Nanobody mutants against a tautomerase-like protein

The starting design is a nanobody that sits across a mostly helical surface of its target, a 4-oxalocrotonate tautomerase-like domain-containing protein from Burkholderiaceae. Its CDR2 and CDR3 loops make most of the contacts, with a little help from CDR1. Nothing here has been measured: every structure and outcome is a computed prediction.

Target sequence: MPTLEVYLPQGHADDRKASLIQGLTQATVDAIGAPAESVRILLSELPATNIGLGGKLTPAGLPVIIAILIAGRTDAQKEALIAALSETSVAVLDVPLQATRVIIKDIPNTSFGLGGQTARALGR

Starting nanobody: QVQLVESGGGMVQPGGSLRLSCAASGFTSGYISDSWVRRAPGKGPEWVSTIRRSGFIIYYADSVKGRFTISRDNAKNTLYLQMNSLKPEDTALYYCARRYYDKSTGKFKYHWGQGTQVTVSS

A model of the two together, with the target as the first chain:
């Protein structure tokens, strides 16, 4: 049940953003075996005036992906996830690999809610 | 323009081994992964194995796990499939495929090879 918050600059066409969602979903499935239907992705587009790197306004501070996972994945799975999300971002957004940043946040299954129940209550 | 050429197919007895190669020529912008796909006589395509660009992620179909090994030599730009303990049901035309993001259409696409025949019979 991964949730990805994806920050990217404004200016990408709608079909490119659709392909990014499709590609990042597949990257998550490939890396950690999550069912594709369980992967939720939110894209947030930022104007250049809202993106900073090194004290300067620049779109080069993106993309940033925050991947929120229910705890329990191995270090190898997390390494694979970071690699797969970064590869996909390079391919679709045409950015250098070093511009990609992926942050994984593990949360307890008592801190994830689905349909008003915790993931723990649902047996996850 | 990327071109994929398979080789290494042939006839082999059950229990035998073959190593398939797929040589890629040219540069692939938007490169994501390489796969082997096979088509048995009278059947549709069946996915066999995938290796992602980084090499950290490798998958196999359940029917080939433990018998087949996918690998890639980046210096030679060549994909391999080592096939051991071959069975008659592995008889098929084996294709390599390279998945990439095509910026001009905004879509994920595949480059395909022409296929190499593997025949397993006693």
């Amino acid at each position: 049940m991964p949730t990805l918050e994806v920050y990217l600059p404004q200016g990408h066409a709608d079909d490119r953003k659709a392909s990014l969602i499709q590609g990042l979903t597949q990257a998550t499935v490939d890396a950690i075996g999550a069912p594709a239907e369980s992967v939720r992705i939110l894209l947030s587009e930022l104007p250049a005036t809202n993106i900073g790197l090194g004290g300067k306004l620049t779109p080069a501070g993106l993309p940033v992906i925050i991947a929120i996972l229910i705890a329990g994945r191995t270090d190898a799975q997390k390494e694979a996830l970071i690699a797969a999300l970064s590869e996909t971002s390079v391919a679709v957004l045409d950015v250098p690999l070093q511009a990609t940043r992926v942050i994984i946040k593990d949360i307890p299954n008592t801190s994830f809610g689905l349909g008003g129940q915790t993931a723990r209550a649902l047996g996850r | 323009q990327v071109q994929l050429v398979e080789s290494g197919g042939g006839m082999v007895q059950p229990g035998g081994s073959l190593r398939l190669s797929c040589a890629a020529s040219g540069f692939t912008s938007g490169y994501i992964s390489d796969s082997w796909v096979r088509r048995a006589p009278g059947k549709g395509p069946e996915w066999v194995s995938t290796i992602r660009r980084s090499g950290f992620i490798i998958y196999y179909a359940d029917s080939v796990k433990g018998r087949f090994t996918i690998s890639r030599d980046n210096a030679k730009n060549t994909l391999y499939l080592q096939m051991n303990s071959l069975k008659p049901e592995d008889t098929a035309l084996y294709y390599c495929a390279r998945r990439y993001y095509d910026k001009s259409t905004g879509k994920f696409k595949y480059h395909w090879g022409q296929g190499t025949q593997v025949t397993v019979s006693s």

Residues are numbered sequentially along each chain, not by an antibody scheme. The binder's CDR2 lies over the target's acidic D30 and E87 and several nearby alanines. CDR3 covers target S19, G23, A91 and V92 and reaches D94 in a target loop, while I32 of CDR1 rests on target A91. Each mutant is made from, and compared with, the current lead, initially the starting design.

1. This mutant changes R to L at position 52 and T to H at position 105. Binder R52 forms salt bridges with target D30 and E87, while T105 only grazes target D15. Claim: the mutant is a better predicted binder than the current lead. Agree or disagree? Disagree; it is predicted to bind far worse. No reliable pose emerges. Leucine's inability to pair with the acids is a likely cause, though the two mutations are not separated.

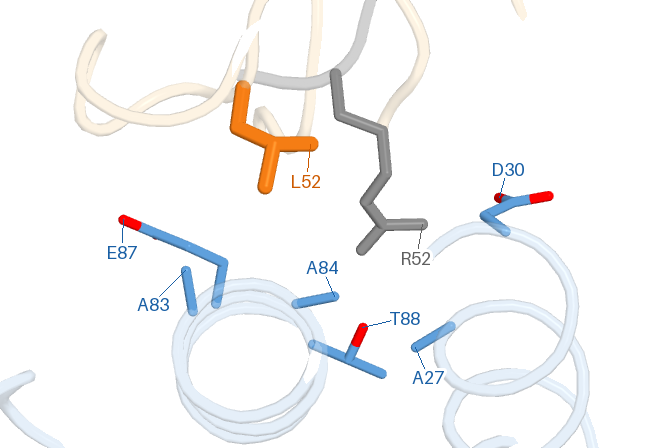
R to L at position 52 near target D30, E87 and T88, with the old side chain gray, the new one orange and target residues blue. Dashes in these pictures mark polar contacts in a single prediction; the text follows the consensus of the predictions, so the two can differ.

2. Binder Y59 hydrogen bonds to the backbone of target V29 and D30, and Y101 lies against target S19, A91 and V92. Does changing Y to D at position 59 and Y to Q at position 101 improve predicted binding, or is it a liability? It's a severe liability. The binder cannot be placed with confidence. Both rings are gone and aspartate may repel target D30, so either mutation could be responsible.

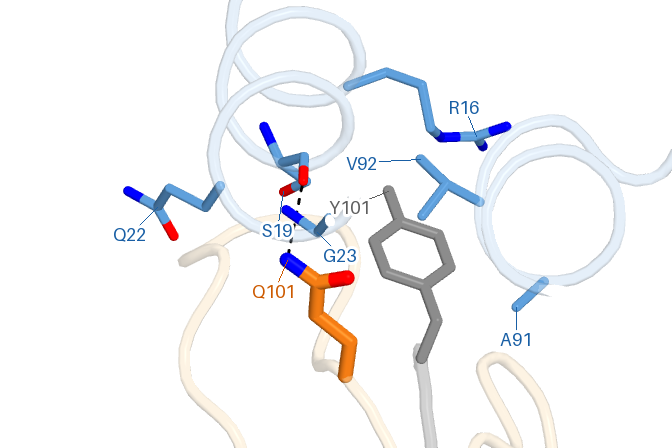
Y to Q at position 101, near target S19, A91 and V92.

3. The mutations here are R to H at position 52 and Y to N at position 59, replacing two residues that contact target D30. Do they sacrifice binding strength? Yes, predicted strength falls sharply. The modelled position is uncertain. Both replacements are shorter and histidine is mostly uncharged, which plausibly loosens the hold on that aspartate.

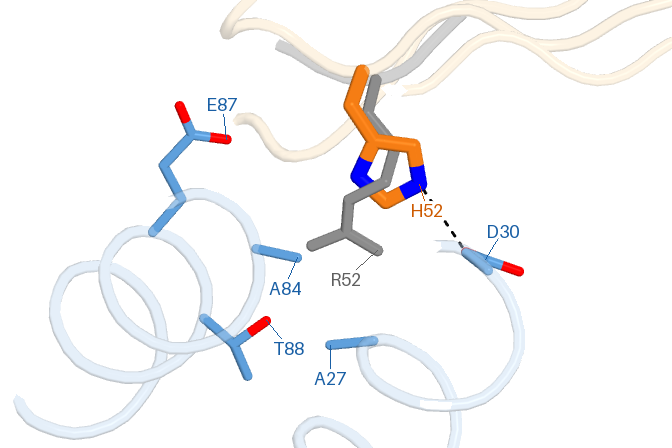
R to H at position 52, near target D30, A84 and E87.

4. Besides its salt bridges, binder R52 touches target A27 and hydrogen bonds to target T88 and the backbone of A84. Tell me whether R to D at position 52, alone, affects binding. It seems to: predicted binding weakens greatly. There is no convincing pose, probably because an acid now faces two target acids. Changing this one position is enough to undo the modelled interface.

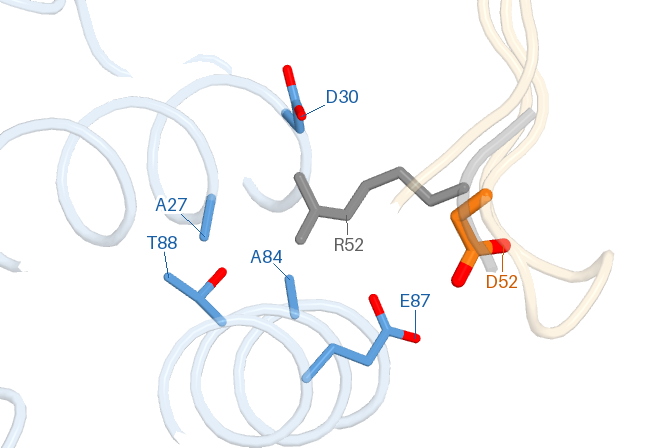
R to D at position 52, overlaid on the earlier design's pose near target D30 and E87.

5. This mutant changes G to H at position 106, where the CDR3 backbone hydrogen bonds to target S19. Claim: it is a better predicted binder than the current lead. Agree or disagree? Agree, it is predicted to bind better, and it becomes the current lead. H106 keeps the backbone bond and reaches target A13, D15 and R16. The gain likely comes from covering surface that glycine, with no side chain, leaves open.

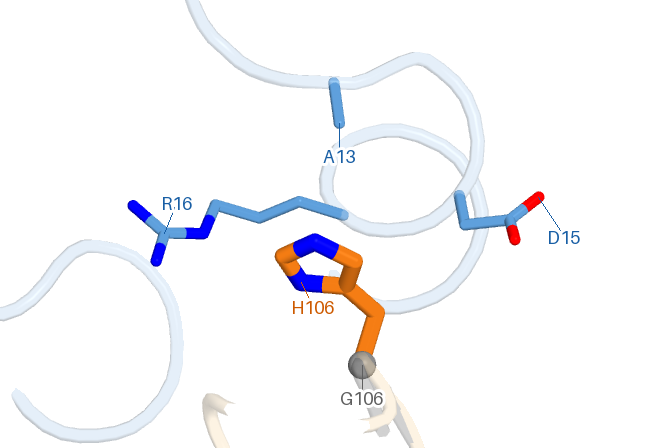
G to H at position 106, near target A13, D15 and R16.

6. Binder G30 in CDR1 just brushes target A91, and S54 in CDR2 hydrogen bonds to target E87 through both side chain and backbone. Does changing G to N at position 30 and S to L at position 54 improve predicted binding, or is it a liability? It improves predicted binding, and both mutations carry forward. N30 rests on target A91, while L54 keeps the backbone bond and meets target A83, E87 and L97. Binder F108 loses a contact with target Q22. The added packing seems to outweigh the lost serine bond, but neither mutation can be credited alone.

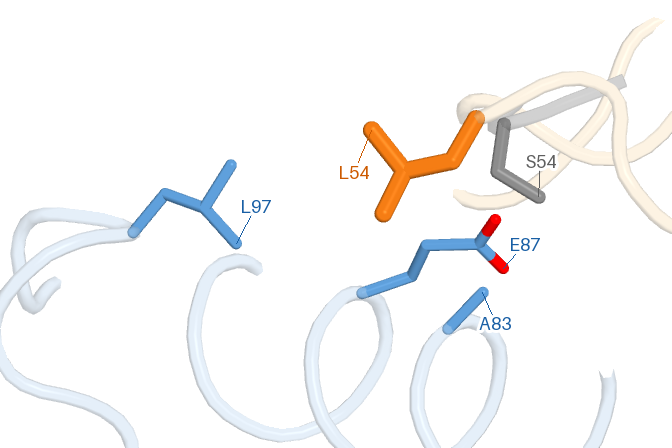
S to L at position 54, near target A83, E87 and L97.

7. This mutant combines N to W at position 30, I to V at position 57 and R to Q at position 99. N30 touches target A91, I57 lies on target D30, A31 and A80, and R99 skims target Q22. Does the combination sacrifice binding strength? No, predicted strength improves, making this the current lead. W30 spreads over target E87, V90, A91 and L97 and hydrogen bonds to the E87 backbone. V57 keeps isoleucine's partners, Q99 makes no lasting contact, and binder Y59 loses its bond to the target D30 backbone. Tryptophan's broad ring is the likeliest contributor, though it is not tested alone.

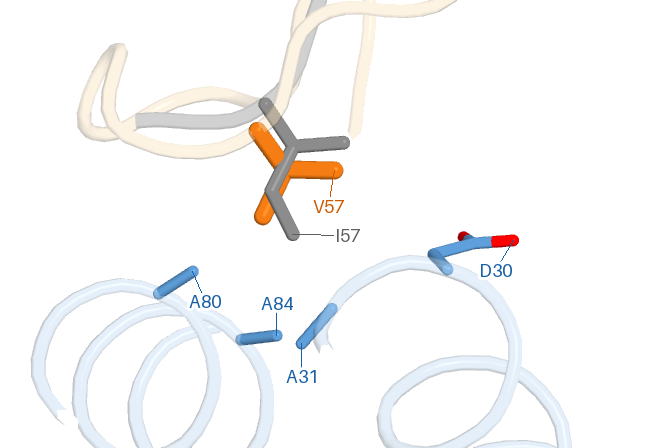
I to V at position 57, near target D30, A31 and A80.

8. Binder R52 still bridges target D30 and E87, and K103 in CDR3 pairs with target D94. Tell me whether R to T at position 52 with K to S at position 103 affects binding. It seems to: predicted binding is far weaker. No dependable pose is found. Neither small, neutral side chain can form a salt bridge, which probably explains the loss.

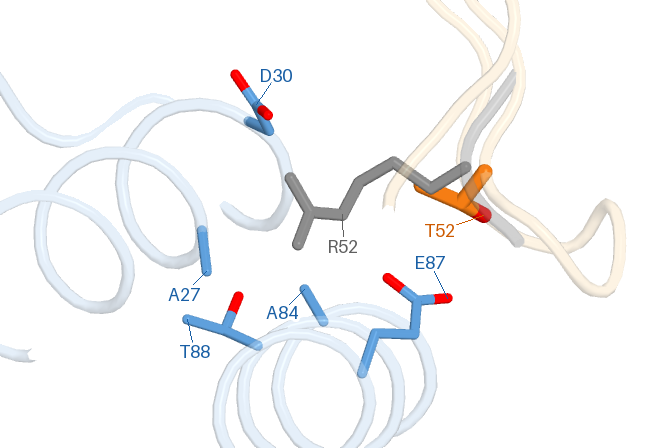
R to T at position 52, overlaid on the earlier design's pose near target D30, E87 and T88.

9. The single mutation K to Y at position 103 replaces the partner of target D94. Claim: this mutant is a better predicted binder than the current lead. Agree or disagree? Disagree; the prediction is about equal, so K103 stays. Y103 lies against target R16, A91 and D94 and hydrogen bonds to the A91 backbone. Binder Y101 gains a contact with target R16 as H106 loses one. The new contacts appear to offset the missing salt bridge.

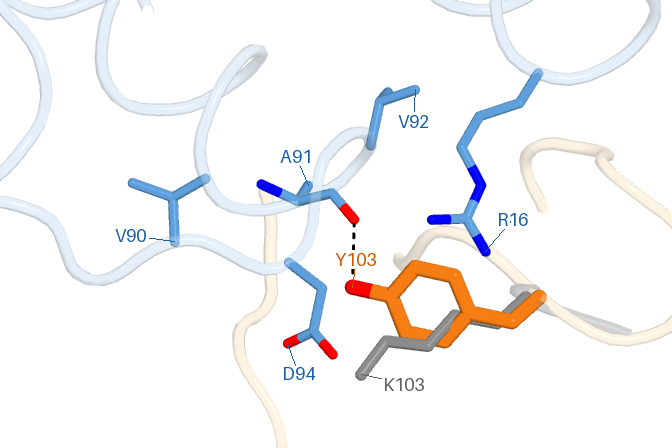
K to Y at position 103, near target R16, A91 and D94.

10. Binder R52 spans target D30 and E87, and Y101 covers target S19, A91 and V92. Does changing R to K at position 52 and Y to H at position 101 improve predicted binding, or is it a liability? It's a major liability. K52 keeps only the D30 salt bridge and loses the hydrogen bonds to target A84 and T88, while binder R53 leaves target E87. H101 keeps tyrosine's partners and hydrogen bonds to target S19 and the A91 backbone. Charge alone seems insufficient at position 52, though histidine may share the blame.

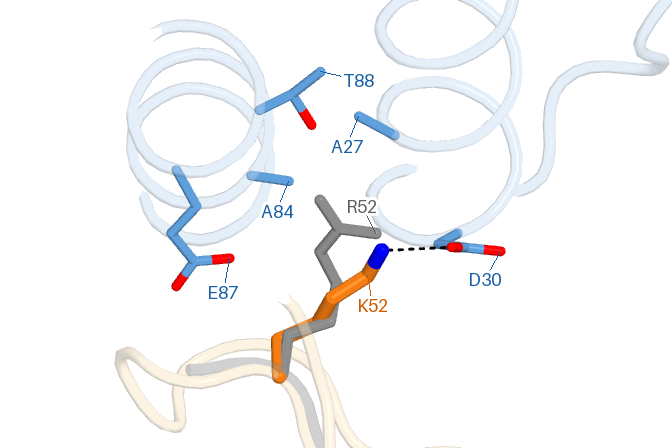
R to K at position 52, near target D30, E87 and T88.

11. This mutant changes W to N at position 30 and L to S at position 54, replacing two residues that both touch target E87 and L97. Does it sacrifice binding strength? Yes, predicted strength drops. N30 touches only target A91, and S54 regains its side-chain bond to target E87 but gives up A83 and L97. This patch appears to reward nonpolar coverage more than a small polar contact.

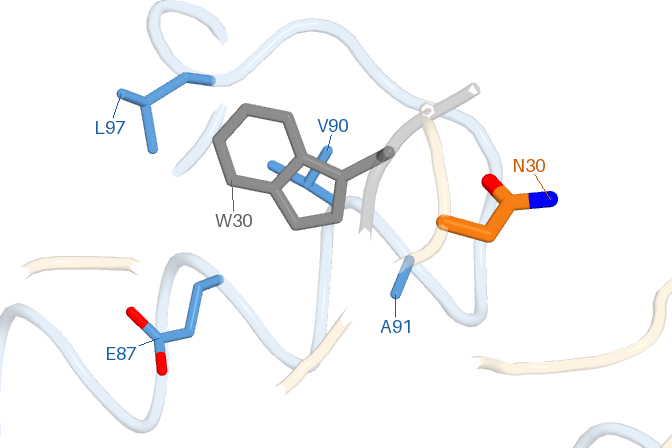
W to N at position 30, near target E87, V90, A91 and L97.

12. Binder F56 lies along target E79, A80 and A83, near the acids held by R52. Tell me whether R to V at position 52 with F to E at position 56 affects binding. It seems to: predicted binding weakens drastically. The binder has no trustworthy placement. Removing a positive charge and adding a negative one probably suits this acidic surface poorly.

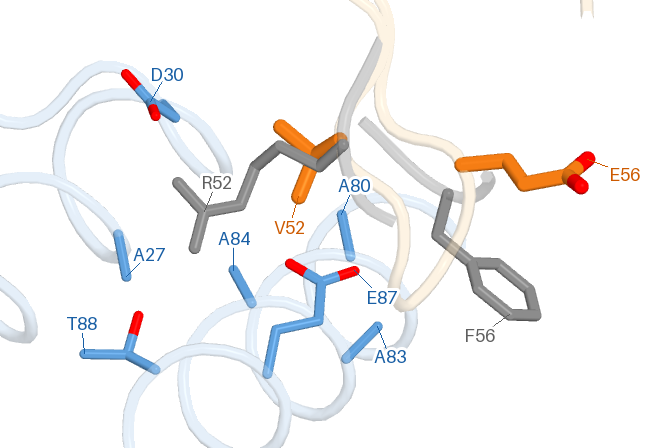
R to V at position 52 and F to E at position 56, overlaid on the earlier design's pose near target D30, A83 and E87.

13. The mutations are R to K at position 53 and L to V at position 54. R53 leans on target E87, and L54 on target A83, E87 and L97. Claim: this mutant is a better predicted binder than the current lead. Agree or disagree? Disagree; it is predicted to bind far worse. K53 makes a backbone hydrogen bond to target E87, while V54 lacks leucine's backbone bond and no longer reaches target L97. These modest shifts do not fully explain so large a drop.

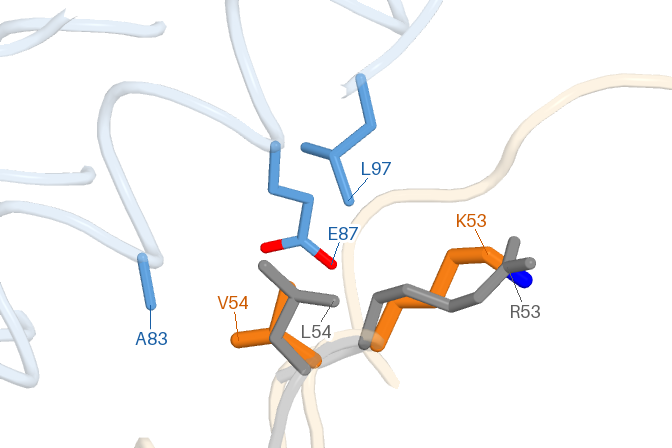
L to V at position 54 and R to K at position 53, near target A83, E87 and L97.

14. This mutant has R to F at position 52, F to H at position 56 and H to Y at position 106. R52 holds target D30 and E87, F56 covers target E79, A80 and A83, and H106 meets target D15, R16 and S19. Does the set improve predicted binding, or is it a liability? It's a heavy liability. F52 touches target A84 and E87 without salt bridges, H56 scarcely reaches target E79, and Y106 loses the bond to target S19. Binder R53 and V57 also shed contacts, suggesting that much of CDR2 loosens.

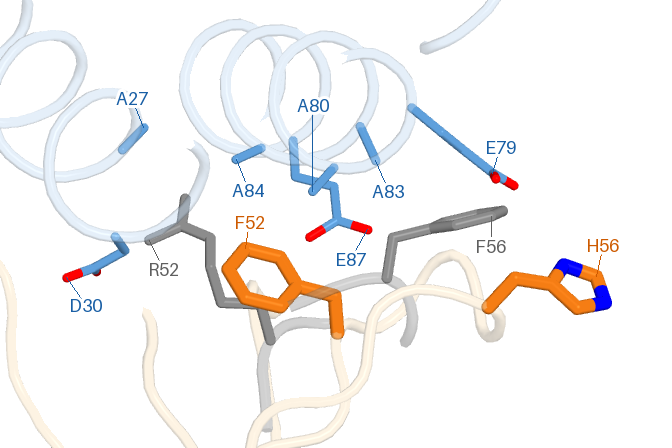
R to F at position 52 and F to H at position 56, near target D30, E79, A84 and E87.

15. Binder R52, F56 and V57 together cover target D30, A31, A80, A83 and E87, among others. Does changing R to M at position 52, F to I at position 56 and V to M at position 57 sacrifice binding strength? Yes, a great deal of predicted strength is lost. No clear pose results. Methionine is long but lacks arginine's charged tip, a plausible cause, although the other mutations may contribute.

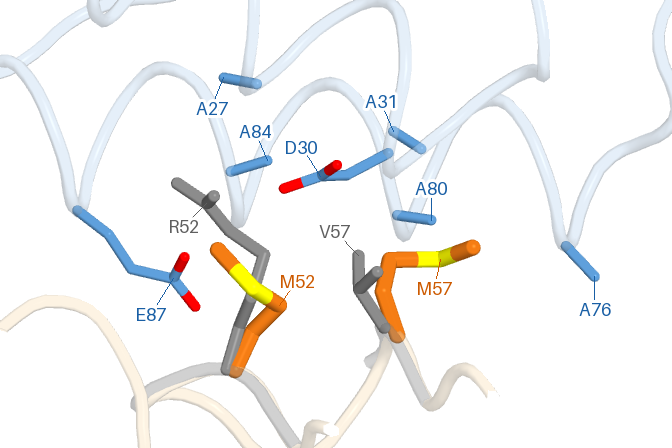
R to M at position 52 and V to M at position 57, overlaid on the earlier design's pose near target D30, A31, A80 and E87.

16. Binder R52 and L54 both engage target E87, and L54 also touches target A83 and L97. Tell me whether R to K at position 52 with L to Y at position 54 affects binding. It seems to: predicted binding is much weaker. The complex cannot be modelled reliably. Lysine probably fails to reproduce arginine's bonding network, and tyrosine may be too bulky for leucine's place.

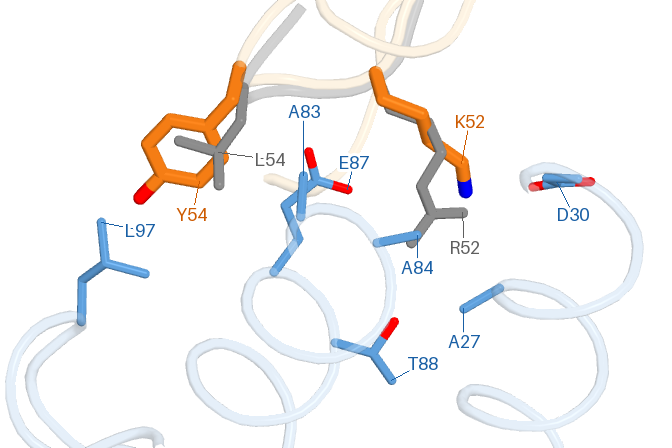
L to Y at position 54 and R to K at position 52, overlaid on the earlier design's pose near target D30, E87 and L97.

17. This mutant changes Y to L at position 101, where the ring rests on target S19, A91 and V92. Claim: it is a better predicted binder than the current lead. Agree or disagree? Disagree; it is predicted to bind worse. L101 retains only target V92, and binder W30 and K103 lose packing against target E87 and D94, respectively. Leucine seems too small to span the surface that tyrosine covers.

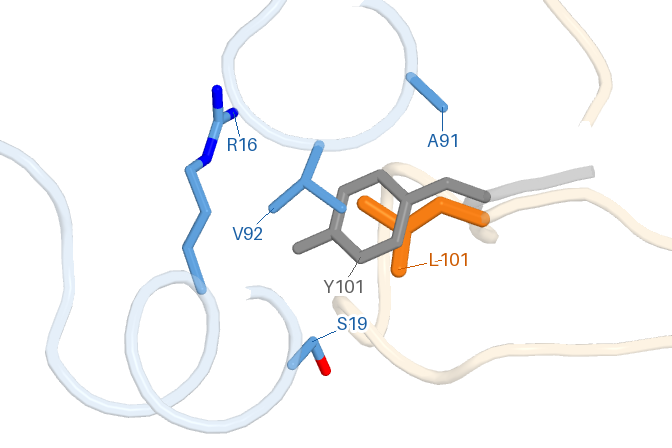
Y to L at position 101, near target S19, A91 and V92.

The best design overall is mutant 7, which has a confidently modelled interface and is predicted to bind far better than the start. It differs from the starting nanobody by W30, L54, V57, Q99 and H106.

Final nanobody: QVQLVESGGGMVQPGGSLRLSCAASGFTSWYISDSWVRRAPGKGPEWVSTIRRLGFVIYYADSVKGRFTISRDNAKNTLYLQMNSLKPEDTALYYCARQYYDKSTHKFKYHWGQGTQVTVSS

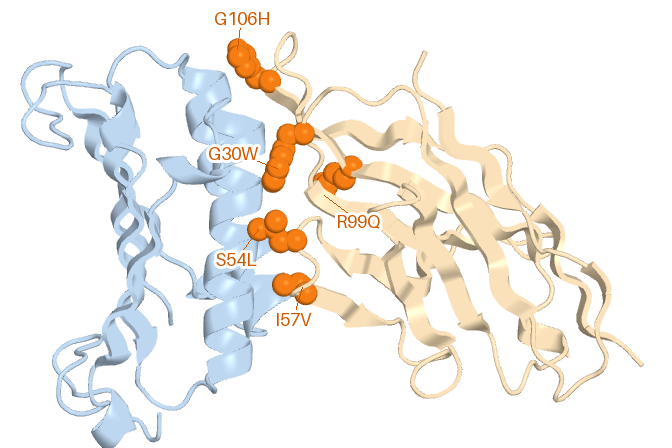
The whole final complex, with the target pale blue, the binder pale orange and side chains that differ from the start as orange spheres.

Above all, the predictions favor arginine at binder position 52, where it bridges target D30 and E87 and hydrogen bonds to target A84 and T88. Every mutant that replaces it fares far worse, even with lysine, although only aspartate is tested alone.

Around that anchor, they favor nonpolar coverage of the target's helices: tryptophan at binder position 30 and leucine at 54 near target L97, with F56 and V57 over the alanine-rich surface and Y59 against target D30. Most of this evidence comes from combined mutations. In CDR3, tyrosine is preferred to leucine at 101 and histidine to glycine at 106, while 103 accepts either lysine or tyrosine.

The predictions argue against adding acids to CDR2, putting small polar residues at both 30 and 54, or assuming that conservative changes are safe, since even lysine at 53 with valine at 54 carries a large predicted cost.